# Minibinder variants against the copper chaperone PCu(A)C

## The starting design and its site

The starting design was a helical minibinder of 76 residues, modelled against the bacterial copper chaperone PCu(A)C. All structures and outcomes here came from computational prediction, and none was measured in an assay.

Target sequence: MFKRAFYSLLALGLAAPALAKVEAVDGYVRLLPPGSPNTAAFLVLKNDADKPVKLVAAASPEVGRAELHTHLHENGVMRMRQVESIAIPAKGEVALKPGSFHVMLFEVRELSQGTPFPLTLTMDDGQTLELSLPVKPIEPMAGMQH

Starting design: DDFLKSEISKRLINGVYTFFITYGPEPENFKDLSKLFSDEEIEIIKEYIRRMLKGQKDKTPLGKYLKEFLEYLESQ

Co-folded model of the target and the binder:
């Protein structure tokens, strides 16, 4: 039955999600003062597949909207731009880090240090990553270099 | 404070917060941050920070970053 399939798939399903070719490491979300409406998530996406994969969507029950962004230098000015996807090379990785690609999070509802932040990433091949990210304060260089 | 509540003041300071989130609050970034605003908008941002620090604890991490940015802007 459907409920039984969930319990049985827990054993088989762990193998199937564990066979997913994309994984996330070193992820976090930045803490803001109360009343700030937006923040960002950063992480490294690793692709163990022999063909490239694209991150195409992000979502969280704790935000109104999530967008994939990059930054550009235009006429000596740094600007953020939304992108439709972020490519992850075959057998490679992409870093979503400050000043680079990132996941912009808008209309944040619940975000506190000590409470993991739920984030779901969707790939162009249908893979999903359900992440539980630590919330870290904005800190000087030493705190942000790692 | 009616100045701190104005839509223009809130929009400008939220631009500063967004930059700190996405690029970091390091002084190395302050030149690039300041380029996102006109001279008139910079004066509004400076006044916003002055008022926030006067009624706010500059001991918080955000308060320290804003104080450093204000000092940068005033040194230009």
């Amino acid at each position: 039955m459907f409920k039984r399939a969930f319990y049985s798939l827990l054993a088989l399903g762990l193998a199937a999600p564990a066979l997913a070719k994309v994984e996330a490491v070193d992820g976090y979300v930045r803490l803001l003062p109360p009343g700030s409406p937006n923040t960002a998530a950063f992480l490294v996406l690793k692709n163990d597949a022999d063909k490239p994969v694209k991150l195409v969507a992000a979502a969280s029950p704790e935000v109104g909207r999530a967008e994939l962004h990059t930054h550009l230098h235009e006429n000596g000015v740094m600007r953020m731009r939304q992108v439709e996807s972020i490519a992850i090379p075959a057998k490679g990785e992409v870093a979503l880090k400050p000043g680079s690609f990132h996941v912009m999070l808008f209309e944040v509802r619940e975000l506190s240090q000590g409470t993991p932040f739920p984030l779901t990433l969707t790939m162009d091949d249908g893979q999903t990553l359900e992440l539980s990210l630590p919330v870290k304060p904005i800190e000087p260089m030493a705190g942000m270099q790692h | 404070d009616d100045f701190l509540k104005s839509e223009i003041s809130k929009r400008l300071i939220n631009g500063v917060y967004t930059f700190f989130i996405t690029y970091g609050p390091e002084p190395e970034n302050f030149k690039d941050l300041s380029k996102l605003f006109s001279d008139e908008e910079i004066e509004i941002i400076k006044e916003y920070i002055r008022r926030m620090l006067k009624g706010q604890k500059d001991k918080t991490p955000l308060g320290k970053y804003l104080k450093e940015f204000l000092e940068y802007l005033e040194s230009q």

The binder's first helix lay across the target's strands. Binder Phe20 and Ile21 made backbone hydrogen bonds to target Arg30, and Ile21 nestled against target Arg30, Thr39, Ala40 and Ile138. Binder Thr18, Thr22 and Tyr23 together covered target His71, Met78, Met80, Gly99 and His102, with a backbone hydrogen bond joining Thr22 to target Gly99.

Just past that helix, binder Pro25 met target Ile138. In the second helix, Asp32 touched target Met78 and Lys35 hydrogen-bonded to the backbone of target Gly76. In the fourth, Leu62 rested on target Pro33, and Tyr65 on target Ile138 to Pro140. Below, residues belong to the binder unless marked as the target's.

## The first helix and the target's strands

The first variant changed phenylalanine 20 to valine, and was predicted to bind far more strongly than the start. Val20 only grazed target Arg30 and Ile138. Its backbone hydrogen bond to target Arg30 was gone, as was the packing of Ile21 on that arginine, so the contacts did not explain the gain. This variant became the working design.

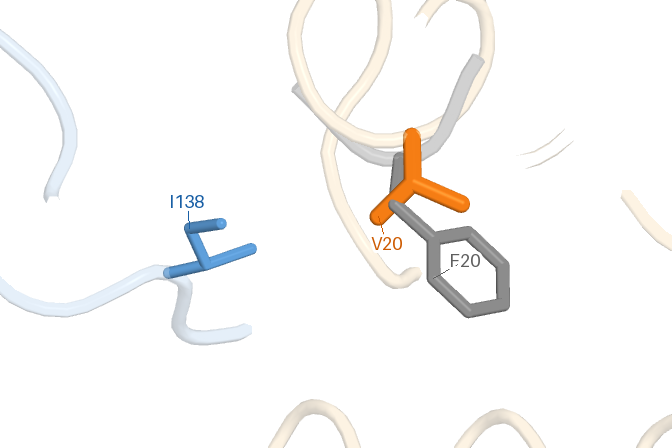
Phenylalanine 20 to valine beside target Ile138, with the old side chain gray, the new one orange and the target's residues blue. Each close-up shows one of several predicted models, with close polar atoms joined by dashes; only those that persist from model to model count as bonds in the text.

Swapping threonine 22 to valine and tyrosine 23 to lysine left a much weaker predicted binder. Val22 kept the threonine's contacts and added target His71 and Met104, while Lys23 lost the tyrosine's contact with target His71. Glu26 also let go of target Pro140 and Met141, and Asp32 of target Met78. A charge may have suited this methionine-rich patch poorly, though neither mutation was tested alone.

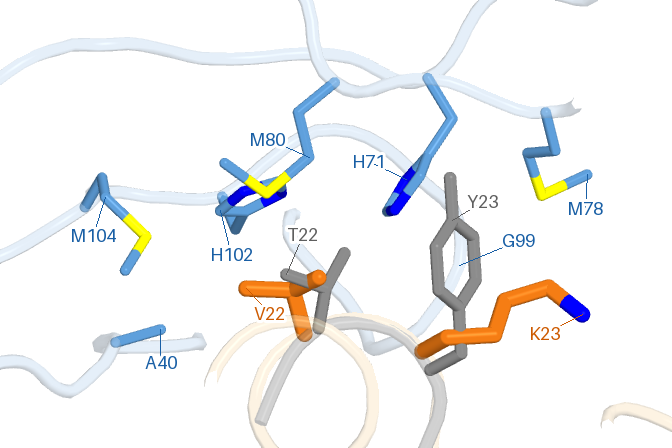
Threonine 22 to valine and tyrosine 23 to lysine, near target His71, Met78, Met80 and His102.

The tyrosine 17 to asparagine variant was expected to bind far more weakly than the working design. The tyrosine had spanned target Pro33 and Ser36, whereas asparagine reached only the proline. Tyr65 gained a contact with target Ile138, but this apparently could not replace a broad ring lying against the loop.

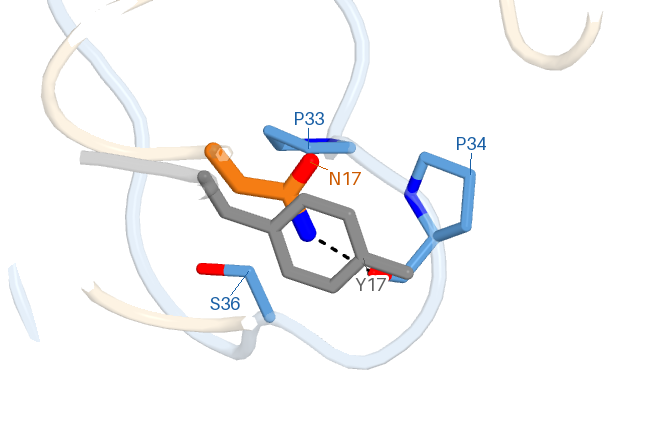
Tyrosine 17 to asparagine, with target Pro33, Pro34 and Ser36.

For tyrosine 23 to valine, aspartate 32 to leucine and leucine 66 to glycine, the computed outcome was binding on par with the working design, which stayed in place. Val23 retained contact with target His71, Met78 and Gly99, Leu32 only brushed target Met78, and position 66 had no steady contact either way. Thr22 and Tyr65 gained hydrogen bonds to target His71 and Ile138 respectively, while Pro61 left target Glu139. The ring at 23 seemed dispensable.

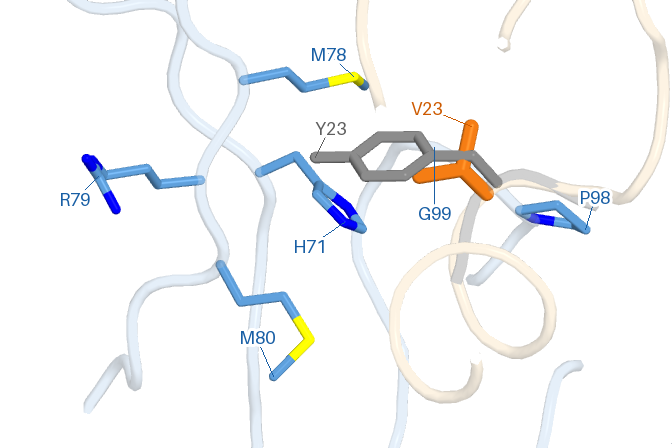
Tyrosine 23 to valine among target His71, Met78, Met80 and Gly99.

## The end of the first helix and the loop beyond

With asparagine 14 to histidine, proline 25 to aspartate and lysine 35 to arginine in place, predicted binding was far worse. The binder could not be placed reliably, so there were no new contacts to read. Previously, Asn14 had skimmed target Ser36, Pro25 had lain along target Ile138 to Pro140, and Lys35 had bonded to target Gly76. Repulsion between the aspartate and target Glu139 was one possible cause.

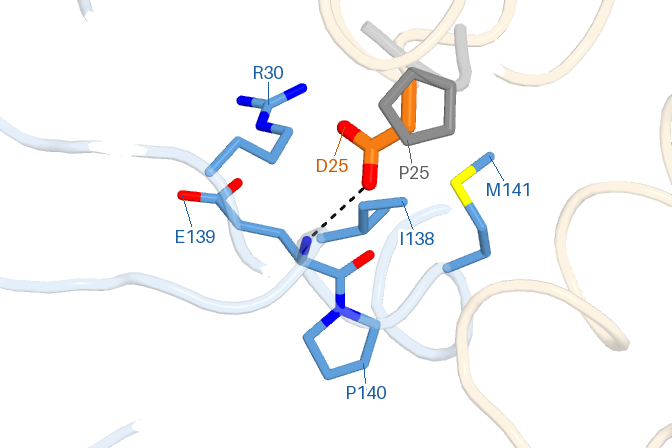
Proline 25 to aspartate, near target Ile138, Glu139 and Pro140.

Another variant combined isoleucine 21 to arginine, aspartate 32 to valine and proline 61 to lysine. It was predicted to bind much more weakly, and had no dependable binding position. Ile21 had fitted against target Pro33, Thr39 and Ala40, with Asp32 on target Met78 and Pro61 on target Glu139. A long, positive side chain beside target Arg30 plausibly fitted badly, although the other mutations may have contributed.

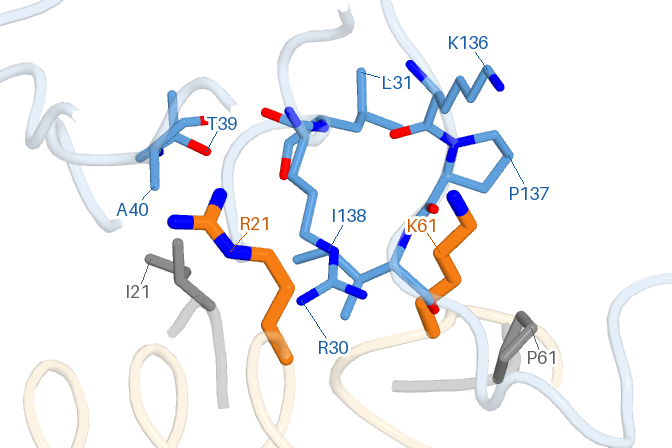
Isoleucine 21 to arginine and proline 61 to lysine, laid onto the earlier design's pose near target Arg30, Thr39, Ala40 and Ile138.

Changing isoleucine 21 to valine, proline 61 to methionine and leucine 62 to phenylalanine left a far weaker binder in the prediction. Val21 kept its backbone hydrogen bond but no longer reached target Pro33 or Ala40. Position 61 moved from target Glu139 to Pro137 and Ile138, Phe62 added target Leu32 and Ile138, and Glu26 lost target Pro140 and Met141. Incomplete filling at 21 may have outweighed the extra packing elsewhere.

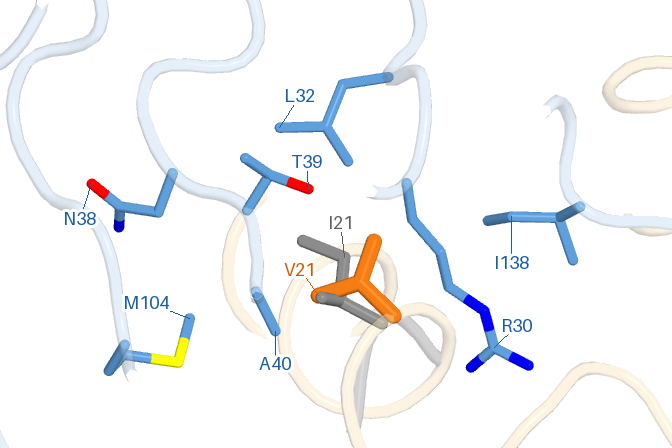
Isoleucine 21 to valine, with target Arg30, Thr39 and Ala40.

The proline 25 to isoleucine variant was expected to bind about as well as the working design, and was not kept. Isoleucine covered the same stretch, target Ile138 to Pro140, suggesting that another modest nonpolar side chain could do the job. Elsewhere, Thr22 bonded to target His71 and Lys35 touched target Val77, while Asp32 left target Met78.

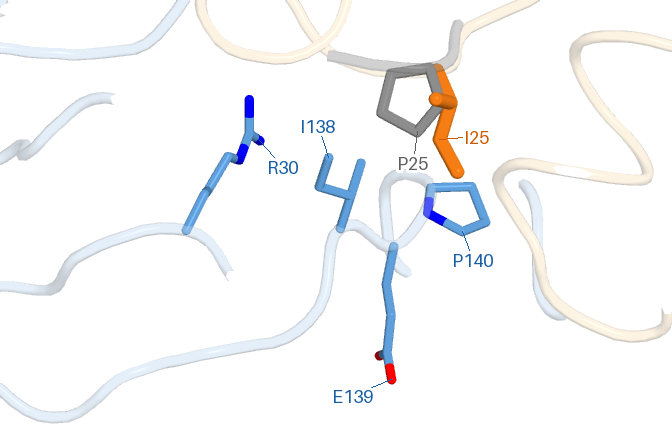
Proline 25 to isoleucine, beside target Arg30, Ile138, Glu139 and Pro140.

For proline 25 to tryptophan, the computed outcome was far looser binding. No reliable arrangement of the complex emerged to replace the proline's fit along target Ile138 to Pro140. Since isoleucine had been tolerated, the double ring was probably too bulky for this loop position.

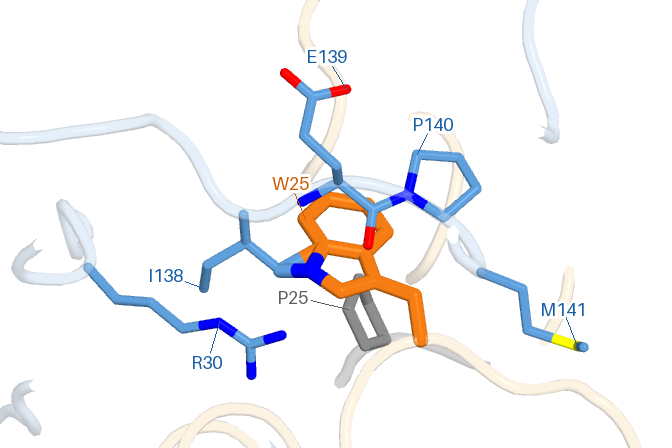
Proline 25 to tryptophan, with target Arg30 and Ile138 to Met141.

## The target's Met78 patch and the edge near Pro37

With tyrosine 23 to valine, aspartate 32 to leucine and aspartate 58 to glutamate in place, the target was predicted to be engaged better, and this became the working design. Val23 held target His71 and Met78 but not Gly99, and Leu32 offered that methionine a nonpolar partner in place of a charge. Thr22 gained a hydrogen bond to target His71 and contact with target Met104, and Val20 settled on target Ile138, while Glu26 and Pro61 lost some packing.

The same mutations at 23 and 32 had brought no gain alongside glycine 66. Neither 58 nor 66 steadily touched the target, so the difference was presumably indirect. Glycine may have loosened the fourth helix and masked a benefit.

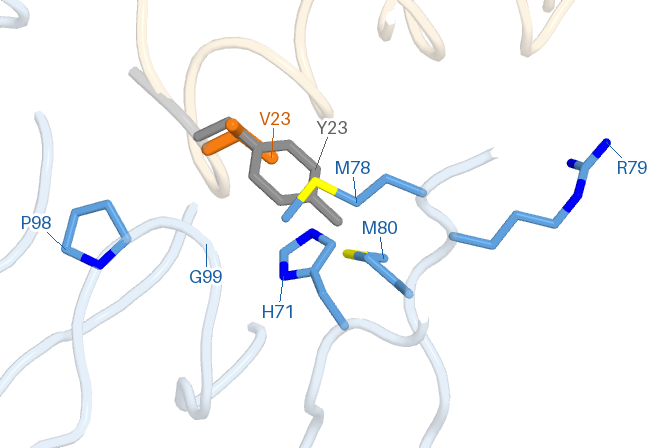
Tyrosine 23 to valine, facing target His71, Met78, Met80 and Gly99.

Asparagine 14 to arginine was evaluated next, and was predicted to bind more weakly than the new working design. Both side chains only skimmed target Pro37, so the local contacts offered no explanation. Farther away, Leu32 lost its packing on target Met78.

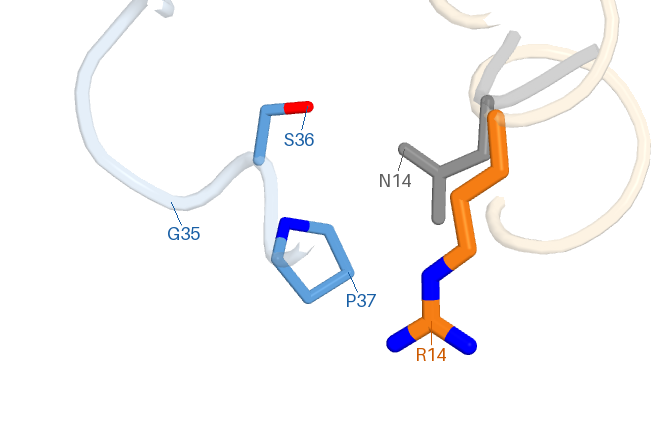
Asparagine 14 to arginine, near target Gly35, Ser36 and Pro37.

Swapping valine 23 to methionine lowered the predicted affinity. Methionine kept target His71 and Met78 and added Gly99, but Leu32 came away from target Met78. The longer, more flexible side chain may have disturbed the way positions 23 and 32 shared that residue.

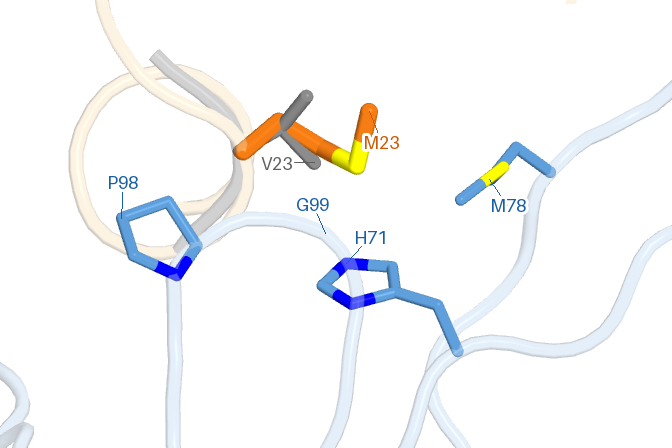
Valine 23 to methionine, with target His71, Met78, Pro98 and Gly99.

The variant carrying valine 23 to asparagine and glutamate 68 to methionine was expected to bind far more weakly, and its placement on the target was uncertain. Glu68 had made no steady contact, whereas Val23 had sat against target His71 and Met78. A polar amide on that patch was the likelier cause, in line with the lysine variant, though neither case isolated position 23.

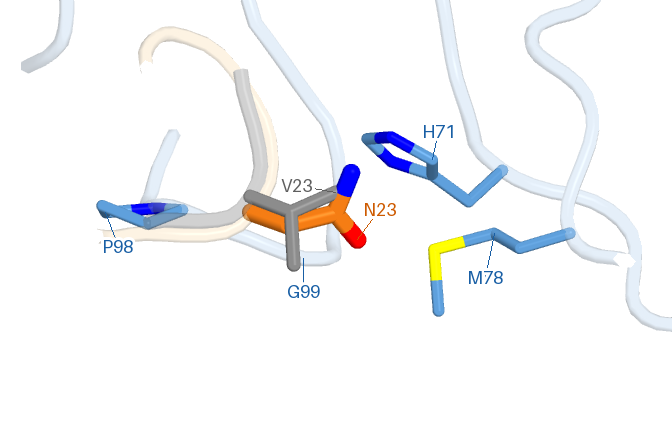
Valine 23 to asparagine, beside target His71, Met78, Pro98 and Gly99.

## The target's Pro33 loop, Met80 patch and outer rim

For valine 20 to phenylalanine with leucine 62 to tyrosine, the computed outcome was tighter binding, and both mutations entered the working design. Leucine had touched only target Pro33. Tyrosine lay along target Leu31 to Pro34, reached target Ile138 and hydrogen-bonded to the backbone of target Leu31. Phe20 kept the backbone bond to target Arg30 that Val20 by then made, while Tyr17, Ile21 and Tyr65 gained target Pro34, Arg30 and Ile138 respectively. Valine had earlier been strongly favored at 20, which pointed toward the tyrosine, but the mutations were not separated and may have worked together.

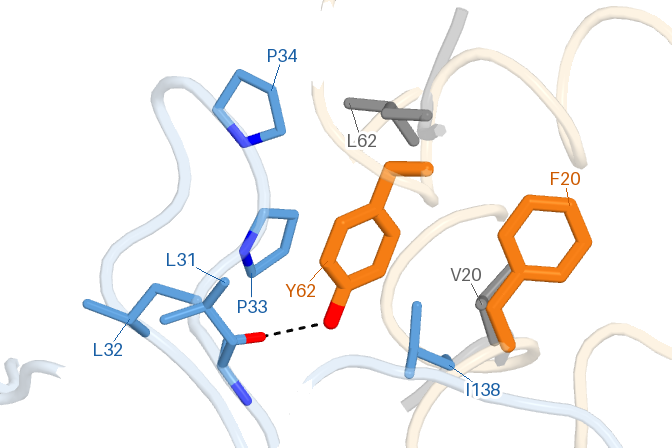
Leucine 62 to tyrosine and valine 20 to phenylalanine, with target Leu31 to Pro34 and Ile138.

With threonine 18 to phenylalanine and threonine 60 to methionine in place, modelled binding was far worse. Phe18 spread from target Met80 onto Asn38, Met104 and Phe106, and position 60 newly reached target Pro34, but Ile21 lost its packing on target Arg30. The added bulk may have shifted the first helix, leaving more contacts but a poorer fit.

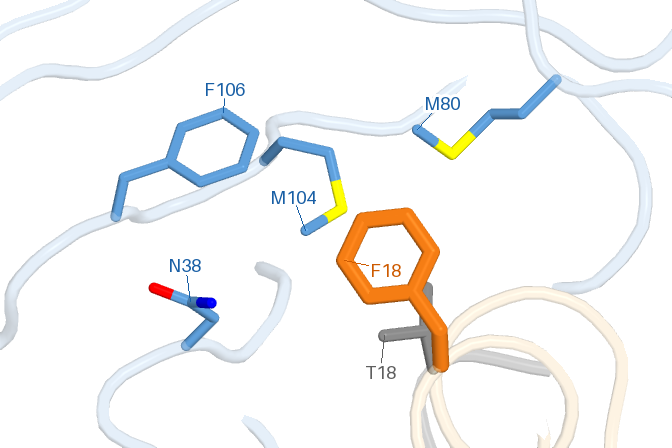
Threonine 18 to phenylalanine among target Asn38, Met80, Met104 and Phe106.

Leucine 32 to glutamate, proline 61 to alanine and tyrosine 62 to serine were evaluated together, and the binder was predicted to bind more weakly. Position 32 stayed at the fringe, and Ala61 lost a glancing contact with target Ile138. Ser62 only brushed target Pro33 and Pro34, without the tyrosine's hydrogen bond or broad packing. Tyr17 slid from target Pro34 to Ser36, and Ile21 stopped packing on target Arg30. The missing ring seemed the most plausible cause.

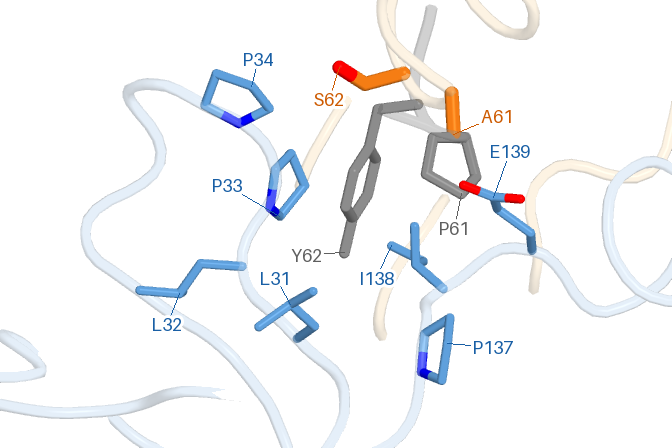
Tyrosine 62 to serine and proline 61 to alanine, near target Leu31 to Pro34 and Ile138.

Changing glutamate 28 to lysine, leucine 32 to glutamate and glutamate 58 to aspartate left an about equally good predicted binder, so the working design stood. Position 28 lost a faint contact with target Met144, 58 still had no steady contact, and Lys35 gained target Val77. Glu32, like the leucine, only grazed the surface around target Gly76 and Met78. These outlying positions appeared to tolerate charge, which also argued against Glu32 as the cause of the preceding loss.

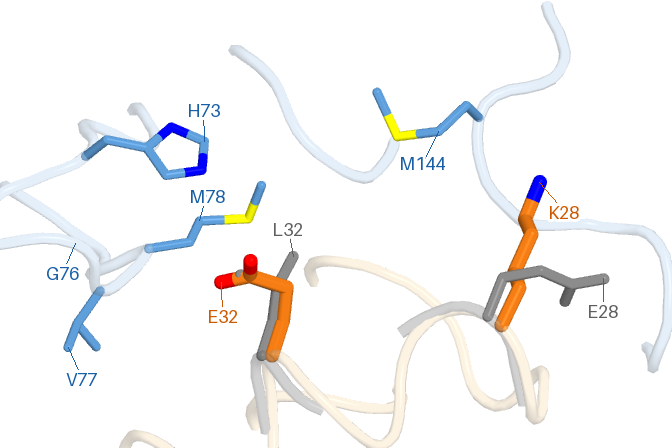
Leucine 32 to glutamate and glutamate 28 to lysine, with target His73, Gly76 to Met78 and Met144.

The variant with phenylalanine 20 to alanine, proline 25 to methionine and glutamate 26 to valine was expected to bind far more weakly. Ala20 kept the backbone bond to target Arg30, while Met25 held target Ile138 but lost Glu139. Val26 gave up both the glutamate's packing on target Pro140 and its hydrogen bond to the backbone of target Met141. A reduced hold on that loop could explain the drop, though losing the ring at 20 may also have mattered.

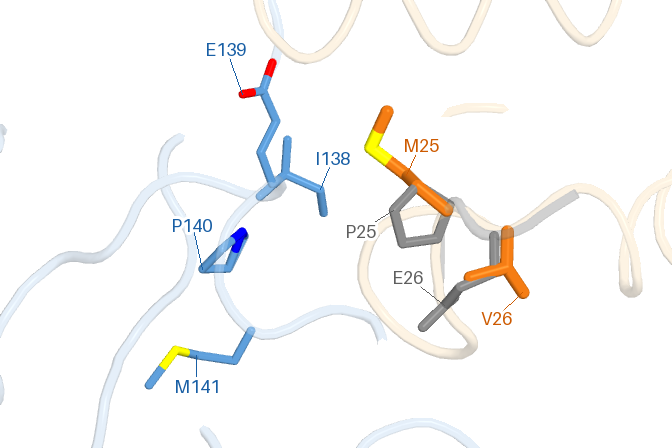
Proline 25 to methionine and glutamate 26 to valine, along target Ile138 to Met141.

## The whole interface

The best design carried tyrosine 23 to valine, aspartate 32 to leucine, aspartate 58 to glutamate and leucine 62 to tyrosine, with phenylalanine restored at 20. It was predicted to bind far more strongly than the start, through a confidently modelled interface.

Final design: DDFLKSEISKRLINGVYTFFITVGPEPENFKLLSKLFSDEEIEIIKEYIRRMLKGQKEKTPYGKYLKEFLEYLESQ

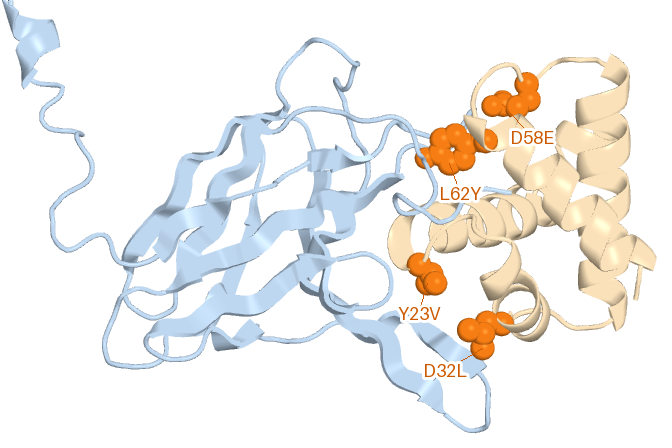
The whole final complex, with the target pale blue, the binder pale orange and the side chains that differ from the start as orange spheres.

The predictions favored a closely fitted first helix. That meant an aromatic ring at 17 against target Pro33, isoleucine at 21 over target Thr39 and Ala40, and a compact nonpolar residue at 23 on target His71 and Met78. Threonines remained at 18 and 22 beside target Met80, the latter hydrogen-bonded to target His71, and backbone bonds to target Arg30 and Gly99 anchored the helix. The preference at 20 may have depended on its neighbors.

Around that helix, the predictions favored proline or isoleucine at 25, a glutamate at 26 reaching the backbone of target Met141, and a tyrosine at 62 that both packed and hydrogen-bonded along target Leu31 to Pro34, with Tyr65 covering target Ile138 and Pro140. Positions 28, 32 and 58 appeared more permissive. The predictions disfavored arginine at 14, asparagine at 17, methionine at 23 and tryptophan at 25. On the weaker evidence of combined mutations, they also argued against bulk at 18, a shorter or charged residue at 21, lysine or asparagine at 23, and aspartate at 25.